Q: A phenylalanine on one of the target's helices stands out at this site, with nanobody side chains gathered around it. The target is a DUF721 domain-containing protein from Bacteria candidate phyla, possibly just one domain of it.

Target sequence: MNEPVHISLILKKVMEQVEKKLVENSITEDINWEKIVGEDLAKGSKVVGKKGKKLIVKVADTCYMFELNRMKNIIIDKVNLKSKIQISDIKIIVSLEEF

Starting nanobody: QVQLVESGGGLVQPGGSLRLSCAASGSIFRYALRGWYRQAPGKQRELVAHISSRGFTFYADSVKGRFTISRDNAKNTVYLQMNSLKPEDTAVYYCNEKRAEQVSPGVYYGFSGASWGQGTQVTVSS

Co-folded model of the target and the binder:
Amino acid sequence: MNEPVHISLILKKVMEQVEKKLVENSITEDINWEKIVGEDLAKGSKVVGKKGKKLIVKVADTCYMFELNRMKNIIIDKVNLKSKIQISDIKIIVSLEEF
Amino acid sequence: QVQLVESGGGLVQPGGSLRLSCAASGSIFRYALRGWYRQAPGKQRELVAHISSRGFTFYADSVKGRFTISRDNAKNTVYLQMNSLKPEDTAVYYCNEKRAEQVSPGVYYGFSGASWGQGTQVTVSS
Repeated sequence: MNEPVHISLILKKVMEQVEKKLVENSITEDINWEKIVGEDLAKGSKVVGKKGKKLIVKVADTCYMFELNRMKNIIIDKVNLKSKIQISDIKIIVSLEEF
Repeated sequence: QVQLVESGGGLVQPGGSLRLSCAASGSIFRYALRGWYRQAPGKQRELVAHISSRGFTFYADSVKGRFTISRDNAKNTVYLQMNSLKPEDTAVYYCNEKRAEQVSPGVYYGFSGASWGQGTQVTVSS
């Protein structure tokens, strides 16, 4: 069987590419994530990128994924109101390696 | 597959307390989201509280300060301590487990489904 470590390294590189795109996008605009989702949710989540009109958010575990999904439309409205970035969706990814 | 068994329901007077338990057996998933929902007659099932594998908790506004969710990982059991019970807390209480869908090793997106217990009745009445 293939070892999980090899696949994990590929995924790590993908996540690094996503974070680079967030840095590039934030050169023009900043998202104050904590002000959008509140302190409790921000301690277990962060924006890591944007692909087209989709914001990419990494979360620490499934509790954060569930809560952010429940609030998805509210978060979209707040991002569109409080920033120059315009989004239509949020993709929420649980990643075990960064939290 | 996981099997969930609730216990601890019953009849209690307003202001009383109950502790619900939800024991999990079978296939245990490390990153499962465990929670309690309730359904009163004629109403939709609603979230009461949930707890992550890392101990992060969320509560419905209607129960904040009165209910506490906790877990005992050694027993694979999640608890709901219900204090200061009100008649509007009367419902069938269900525990559940939601499992994240793995899209790549170490990366999860969405939930692949939920497992539910059979429910336990809580009745708060004079």

How do the two meet?

A: That phenylalanine is the target's F66, which touches the binder's L33, L47, H50, K98 and F111. Nearby, CDR2 reaches the target's loop at A60 and D61, while CDR3 runs along its strand from K91 to V94. Numbering is sequential along each chain, with no antibody scheme. All structures here are computed, so every effect on binding is a prediction rather than a measurement.

Q: The binder's Q102, in CDR3, has no lasting contact with the target. What does Q102E do?

A: Predicted binding is essentially unchanged. Glutamate makes no lasting contact either, so its charge probably has nothing to act on. Q102 stays.

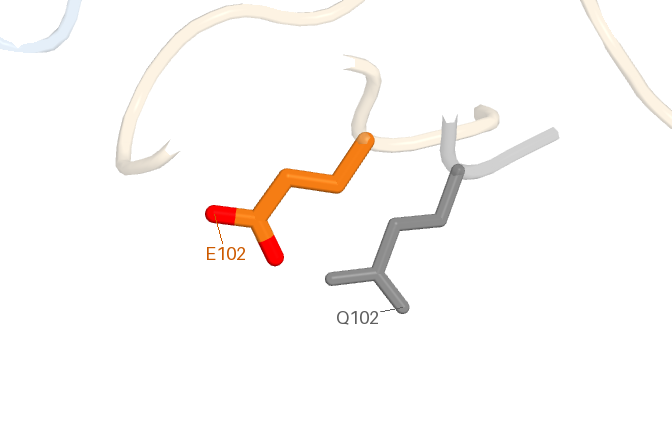
Q102E, with the old binder overlaid on the new pose and no target residue near enough to draw; close-ups show old side chains in gray, new ones in orange and target residues in blue. The close-ups each come from a single predicted structure, whose polar contacts are dashed; the text follows the consensus of the predictions, so the two can differ.

Q: Y109, also in CDR3, lies against the target's K91 and hydrogen-bonds to it. What about Y109K?

A: The modelled interface holds about level. The hydrogen bond goes and a positive charge now sits near K91, but flexible lysines may be able to ease that repulsion. The substitution is not kept.

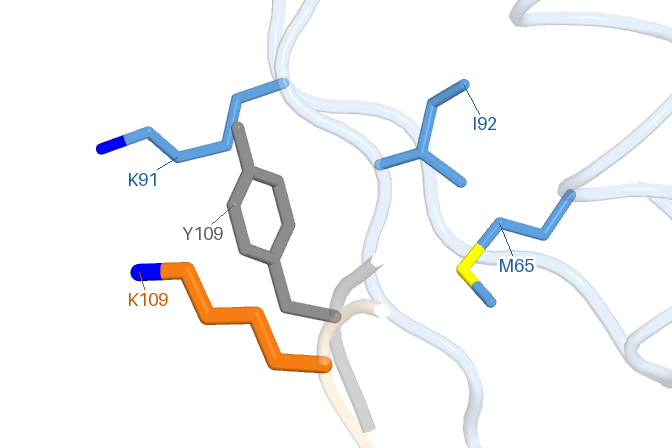
Y109K beside the target's M65, K91 and I92.

Q: The next variant pairs S52H with P105W. In CDR2, S52 hydrogen-bonds to the target's D61 and touches D61 and C63; in CDR3, P105 has no regular partner.

A: This variant is expected to be a weaker binder. It has no reliable modelled placement, so its contacts cannot be read. Histidine may crowd a space that suits serine, but the tryptophan could equally be responsible. Both are dropped.

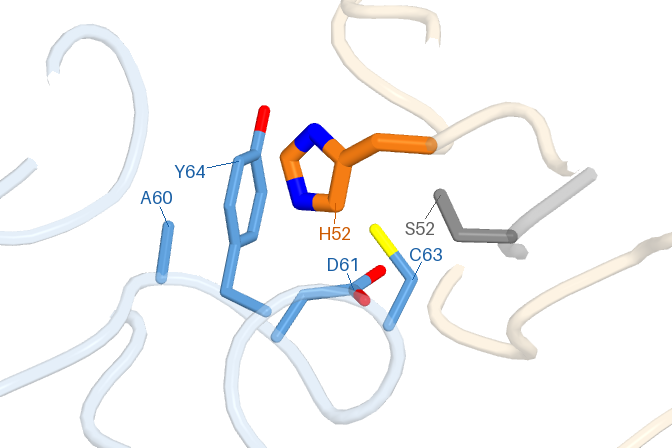
S52H with the target's A60, D61, C63 and Y64.

Q: In CDR1, Y31 rests against the target's L96. How does Y31M fare?

A: The modelled interface improves. Methionine keeps the L96 contact, and the backbone of the binder's A32 gains a hydrogen bond to the target's T62. A slimmer, flexible side chain may let CDR1 settle closer. Y31M enters the working design.

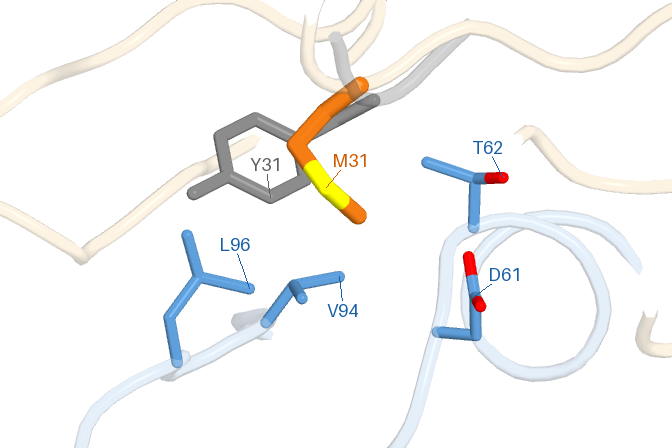
Y31M among the target's D61, T62, V94 and L96.

Q: F56, in CDR2, covers the target's D61, C63 and Y64. And F56I?

A: It makes little difference to predicted binding. Isoleucine still reaches D61 and Y64, but not C63. The binder's H50 also loses its hydrogen bond and contact with the target's E67, and the binder's R54 no longer leans on D61. Those contacts seem dispensable here, but with nothing gained, F56 stays.

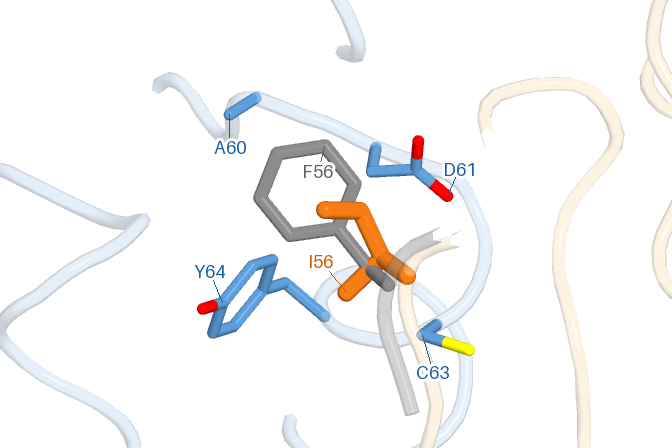
F56I against the target's A60, D61, C63 and Y64.

Q: V103, in CDR3, touches the target's S8 and hydrogen-bonds to it through the backbone. What comes of V103I?

A: It is predicted to strengthen binding. Isoleucine touches both S8 and L11 on the target's helix, and the backbone hydrogen bond is now with K12. The extra carbon plausibly brings the hydrophobic L11 within reach. The working design takes I103.

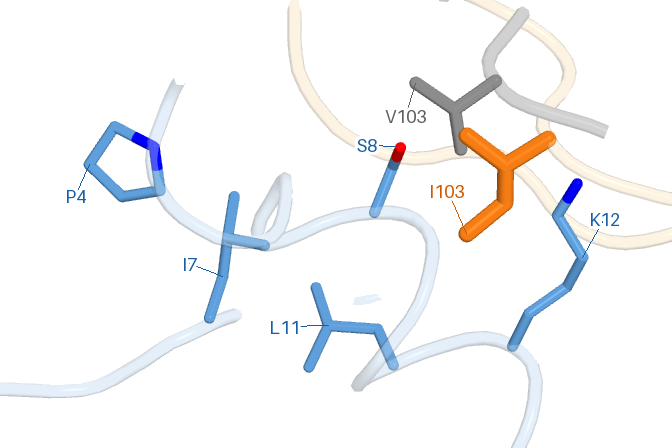
V103I near the target's I7, S8, L11 and K12.

Q: Back at F56, still over the target's D61, C63 and Y64, what does F56Y do?

A: The modelled interaction is about as strong as before. Tyrosine touches the same residues, while the binder's R54 loses a salt bridge with D61. The hydroxyl finds no evident partner, and the substitution is left out.

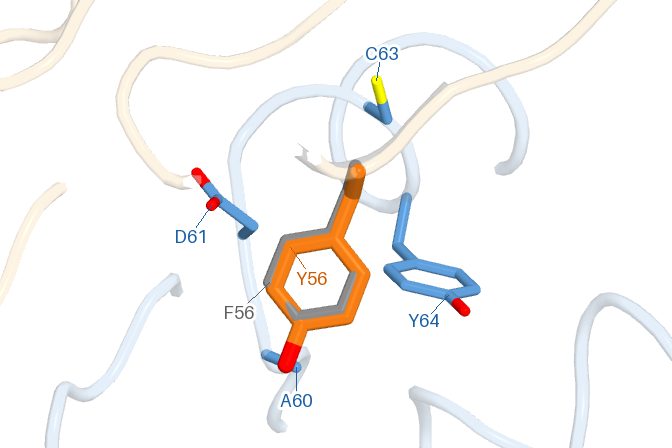
F56Y against the target's A60, D61, C63 and Y64.

Q: Now A32N comes with A114E. The backbone of A32, in CDR1, hydrogen-bonds to the target's T62, while A114, in CDR3, has no persistent contact.

A: Together they give what is expected to be a stronger binder. N32 keeps the same backbone bond and E114 stays clear of the target, so the contacts don't explain the gain. Neither can take the credit alone, and both are carried forward.

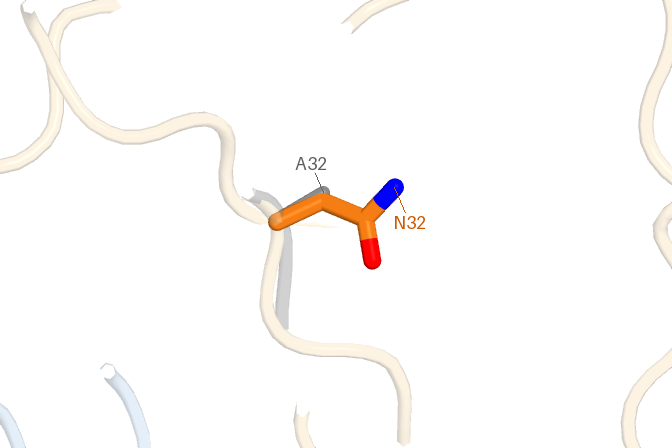
A32N, with no target residue close enough to be drawn.

Q: Y108, in CDR3, forms a backbone-to-backbone hydrogen bond with the target's V94 and lies against V94 and L96. What happens with Y108I?

A: The modelled interface deteriorates sharply. Isoleucine keeps the bond and contact with V94 but misses L96. Elsewhere, the binder's N32 loses its hydrogen bond to the target's T62, L33 loses touch with T62, and the binder's S52 no longer sits snugly against the target's D61. The long, flat ring probably helps seat the neighbouring loops as well as its own. Y108 stays.

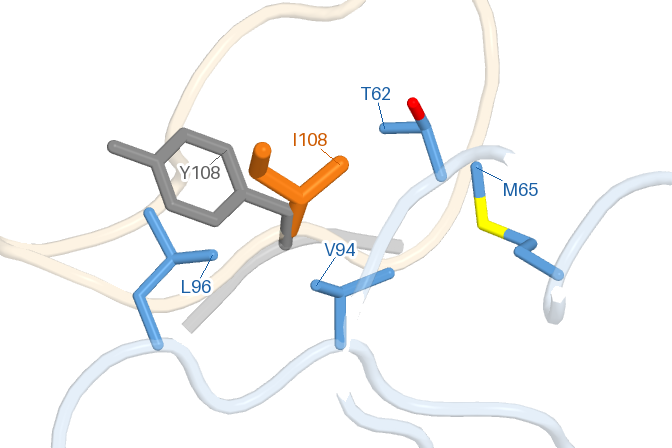
Y108I with the target's T62, M65, V94 and L96.

Q: E101R and S112V arrive together in CDR3, where neither original residue has a settled contact. What is the result?

A: The modelled interaction gets stronger. R101 only grazes the target's I7, V112 has no regular partner, and the binder's M31 loses a contact with the target's T62. None of that accounts for the gain. Altered charge or loop shape could contribute, but the two effects cannot be separated. Both join the working design.

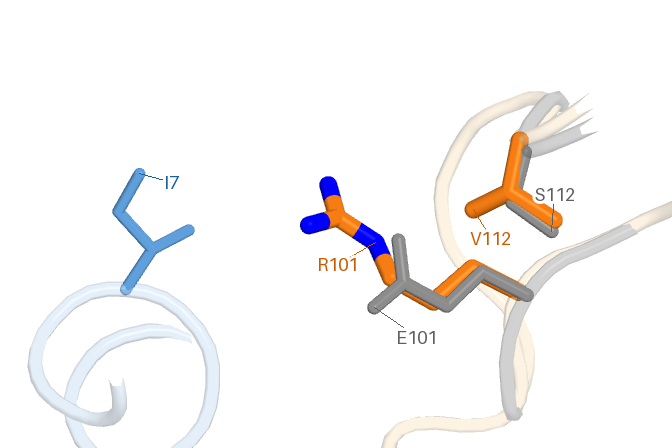
E101R and S112V, with the target's I7.

Q: F111, in CDR3, sits against the target's T62, M65 and F66. How about F111W?

A: Predicted binding hardly moves. Tryptophan meets the same residues, so the patch apparently accepts a larger, mostly nonpolar ring. The binder's F56 loses contact with the target's A60, and Y109 loses its hydrogen bond to the target's K91. The working design keeps F111.

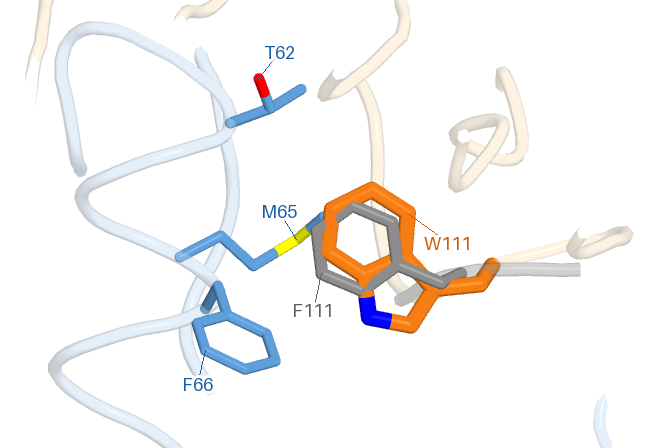
F111W against the target's T62, M65 and F66.

Q: A100, in CDR3, just brushes the target's T62 and M65. What does A100G do?

A: It is predicted to weaken binding. Glycine has no lasting contact, and the binder's F56 leaves the target's A60, although S52 gains a contact with the target's C63. The methyl group may fill a small gap, or glycine may make the loop too flexible. Alanine is retained.

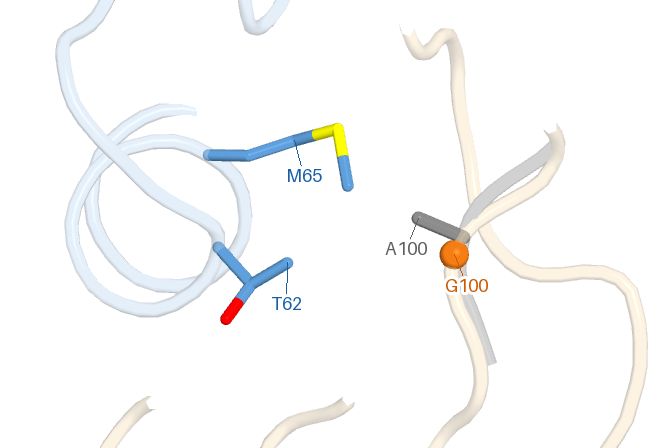
A100G next to the target's T62 and M65.

Q: The binder's N32 holds the target's T62 through its backbone. What about N32D?

A: The modelled interface is neither better nor worse. Aspartate keeps that bond, as suits a contact that needs no particular side chain, while the binder's Y109 loses its hydrogen bond to the target's K91. N32 remains.

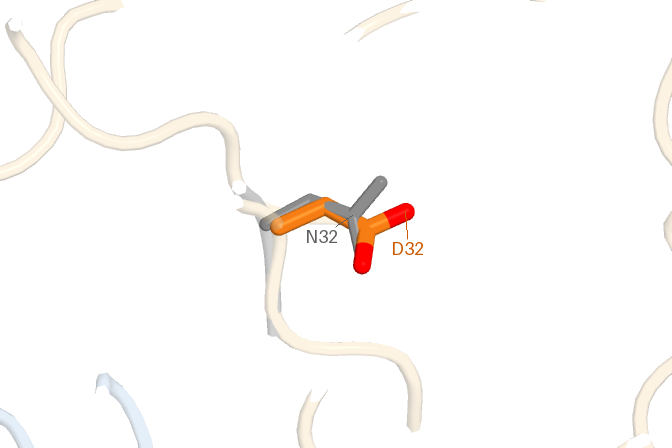
N32D, with no target residue within drawing range.

Q: In the working design, Y109 touches the target's L11 as well as K91, and still hydrogen-bonds to K91. How does Y109L fare?

A: A weaker binder is expected. Leucine only skims the target's L11, M65, I92 and I93, and the bond to K91 is gone. That bond alone is an unlikely explanation, since other variants lose it without harm. Lysine is tolerated here in an earlier design, so length or a polar tip may matter, though the backgrounds differ. Y109 stays.

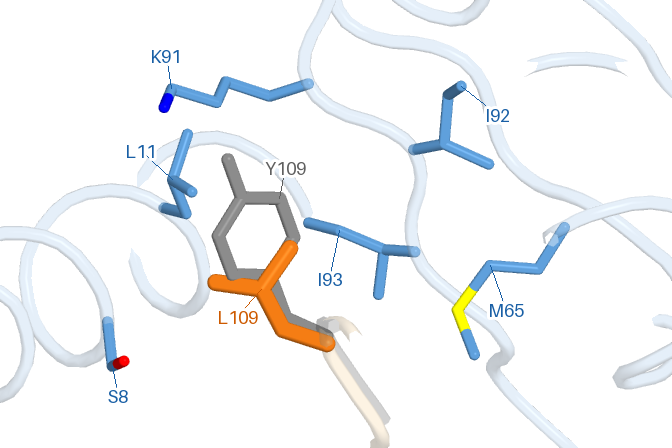
Y109L among the target's L11, M65, K91, I92 and I93.

Q: Returning to F111 and its contacts with the target's T62, M65 and F66, what does F111Y do?

A: The modelled interaction gets much weaker. Tyrosine keeps only M65. The binder's N32 loses its bond to T62, while S52 and F56 lose close contact with the target's D61 and A60, respectively. Since tryptophan fits, bulk alone is probably not the trouble. More likely, a hydroxyl at the ring's tip is unwelcome in this largely nonpolar patch. The substitution is discarded.

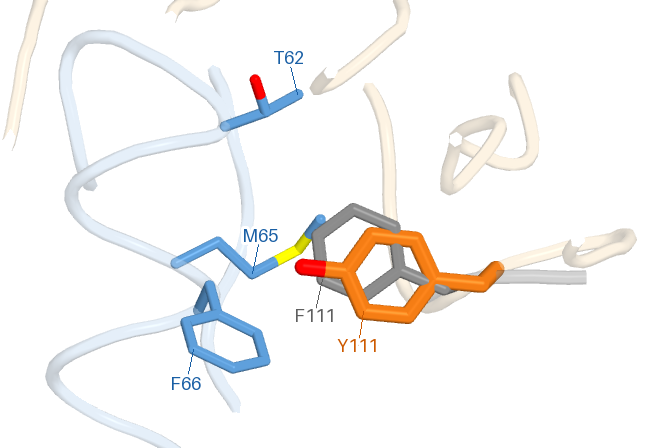
F111Y against the target's T62, M65 and F66.

Q: In CDR2, R54N is combined with F56Y. R54 hydrogen-bonds to the target's A60 backbone, holds D61 by a salt bridge and a backbone hydrogen bond, and touches L96. F56 covers the target's A60, D61, C63 and Y64.

A: The modelled interface deteriorates. N54 makes only glancing contact with D61 and L96, Y56 keeps its partners except A60, and the binder's M31 regains the target's T62. F56Y alone is neutral in an earlier design, even without the salt bridge, so the likelier cause is losing arginine's reach and wider set of contacts. Neither substitution is kept.

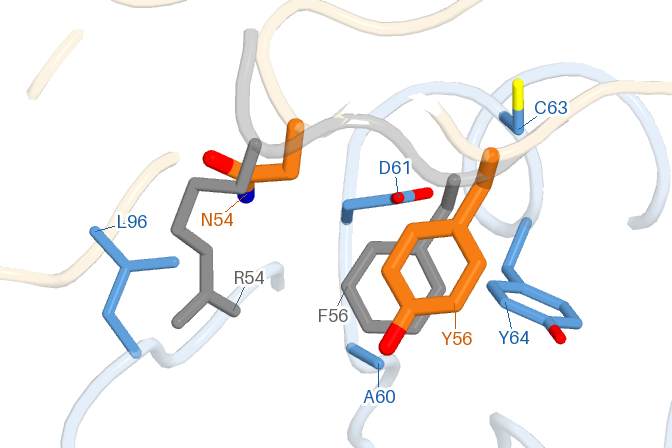
F56Y and R54N with the target's A60, D61, C63, Y64 and L96.

Q: Which design comes out best overall?

A: The one carrying Y31M, A32N, E101R, V103I, S112V and A114E. It is expected to be a much stronger binder than the start, and its interface is modelled with confidence.

Final nanobody: QVQLVESGGGLVQPGGSLRLSCAASGSIFRMNLRGWYRQAPGKQRELVAHISSRGFTFYADSVKGRFTISRDNAKNTVYLQMNSLKPEDTAVYYCNEKRARQISPGVYYGFVGESWGQGTQVTVSS

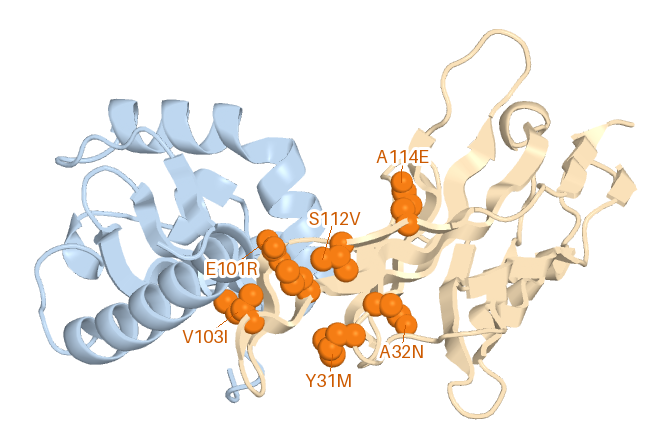
The whole final complex, with the target in pale blue, the binder in pale orange and side chains that differ from the start as orange spheres.

Q: What does this target want from a binder?

A: The predictions favor a largely nonpolar aromatic ring, phenylalanine or tryptophan, at binder position 111 against the target's T62, M65 and F66, with the binder's L33 and A100 close by. They favor tyrosine at 108, pairing with the target's V94 backbone and covering L96, along with methionine at 31 for that same leucine and isoleucine at 103 for the target's L11.

Around the target's A60 and D61, they support keeping the binder's R54 and probably S52, though both are changed only in paired substitutions. Binder position 56 accepts phenylalanine, tyrosine or isoleucine, and position 32 works through its backbone. N32, R101, V112 and E114 come from favorable pairs whose individual roles are unresolved. The clearest things to avoid are tyrosine at 111 and isoleucine at 108, followed by glycine at 100 and leucine at 109.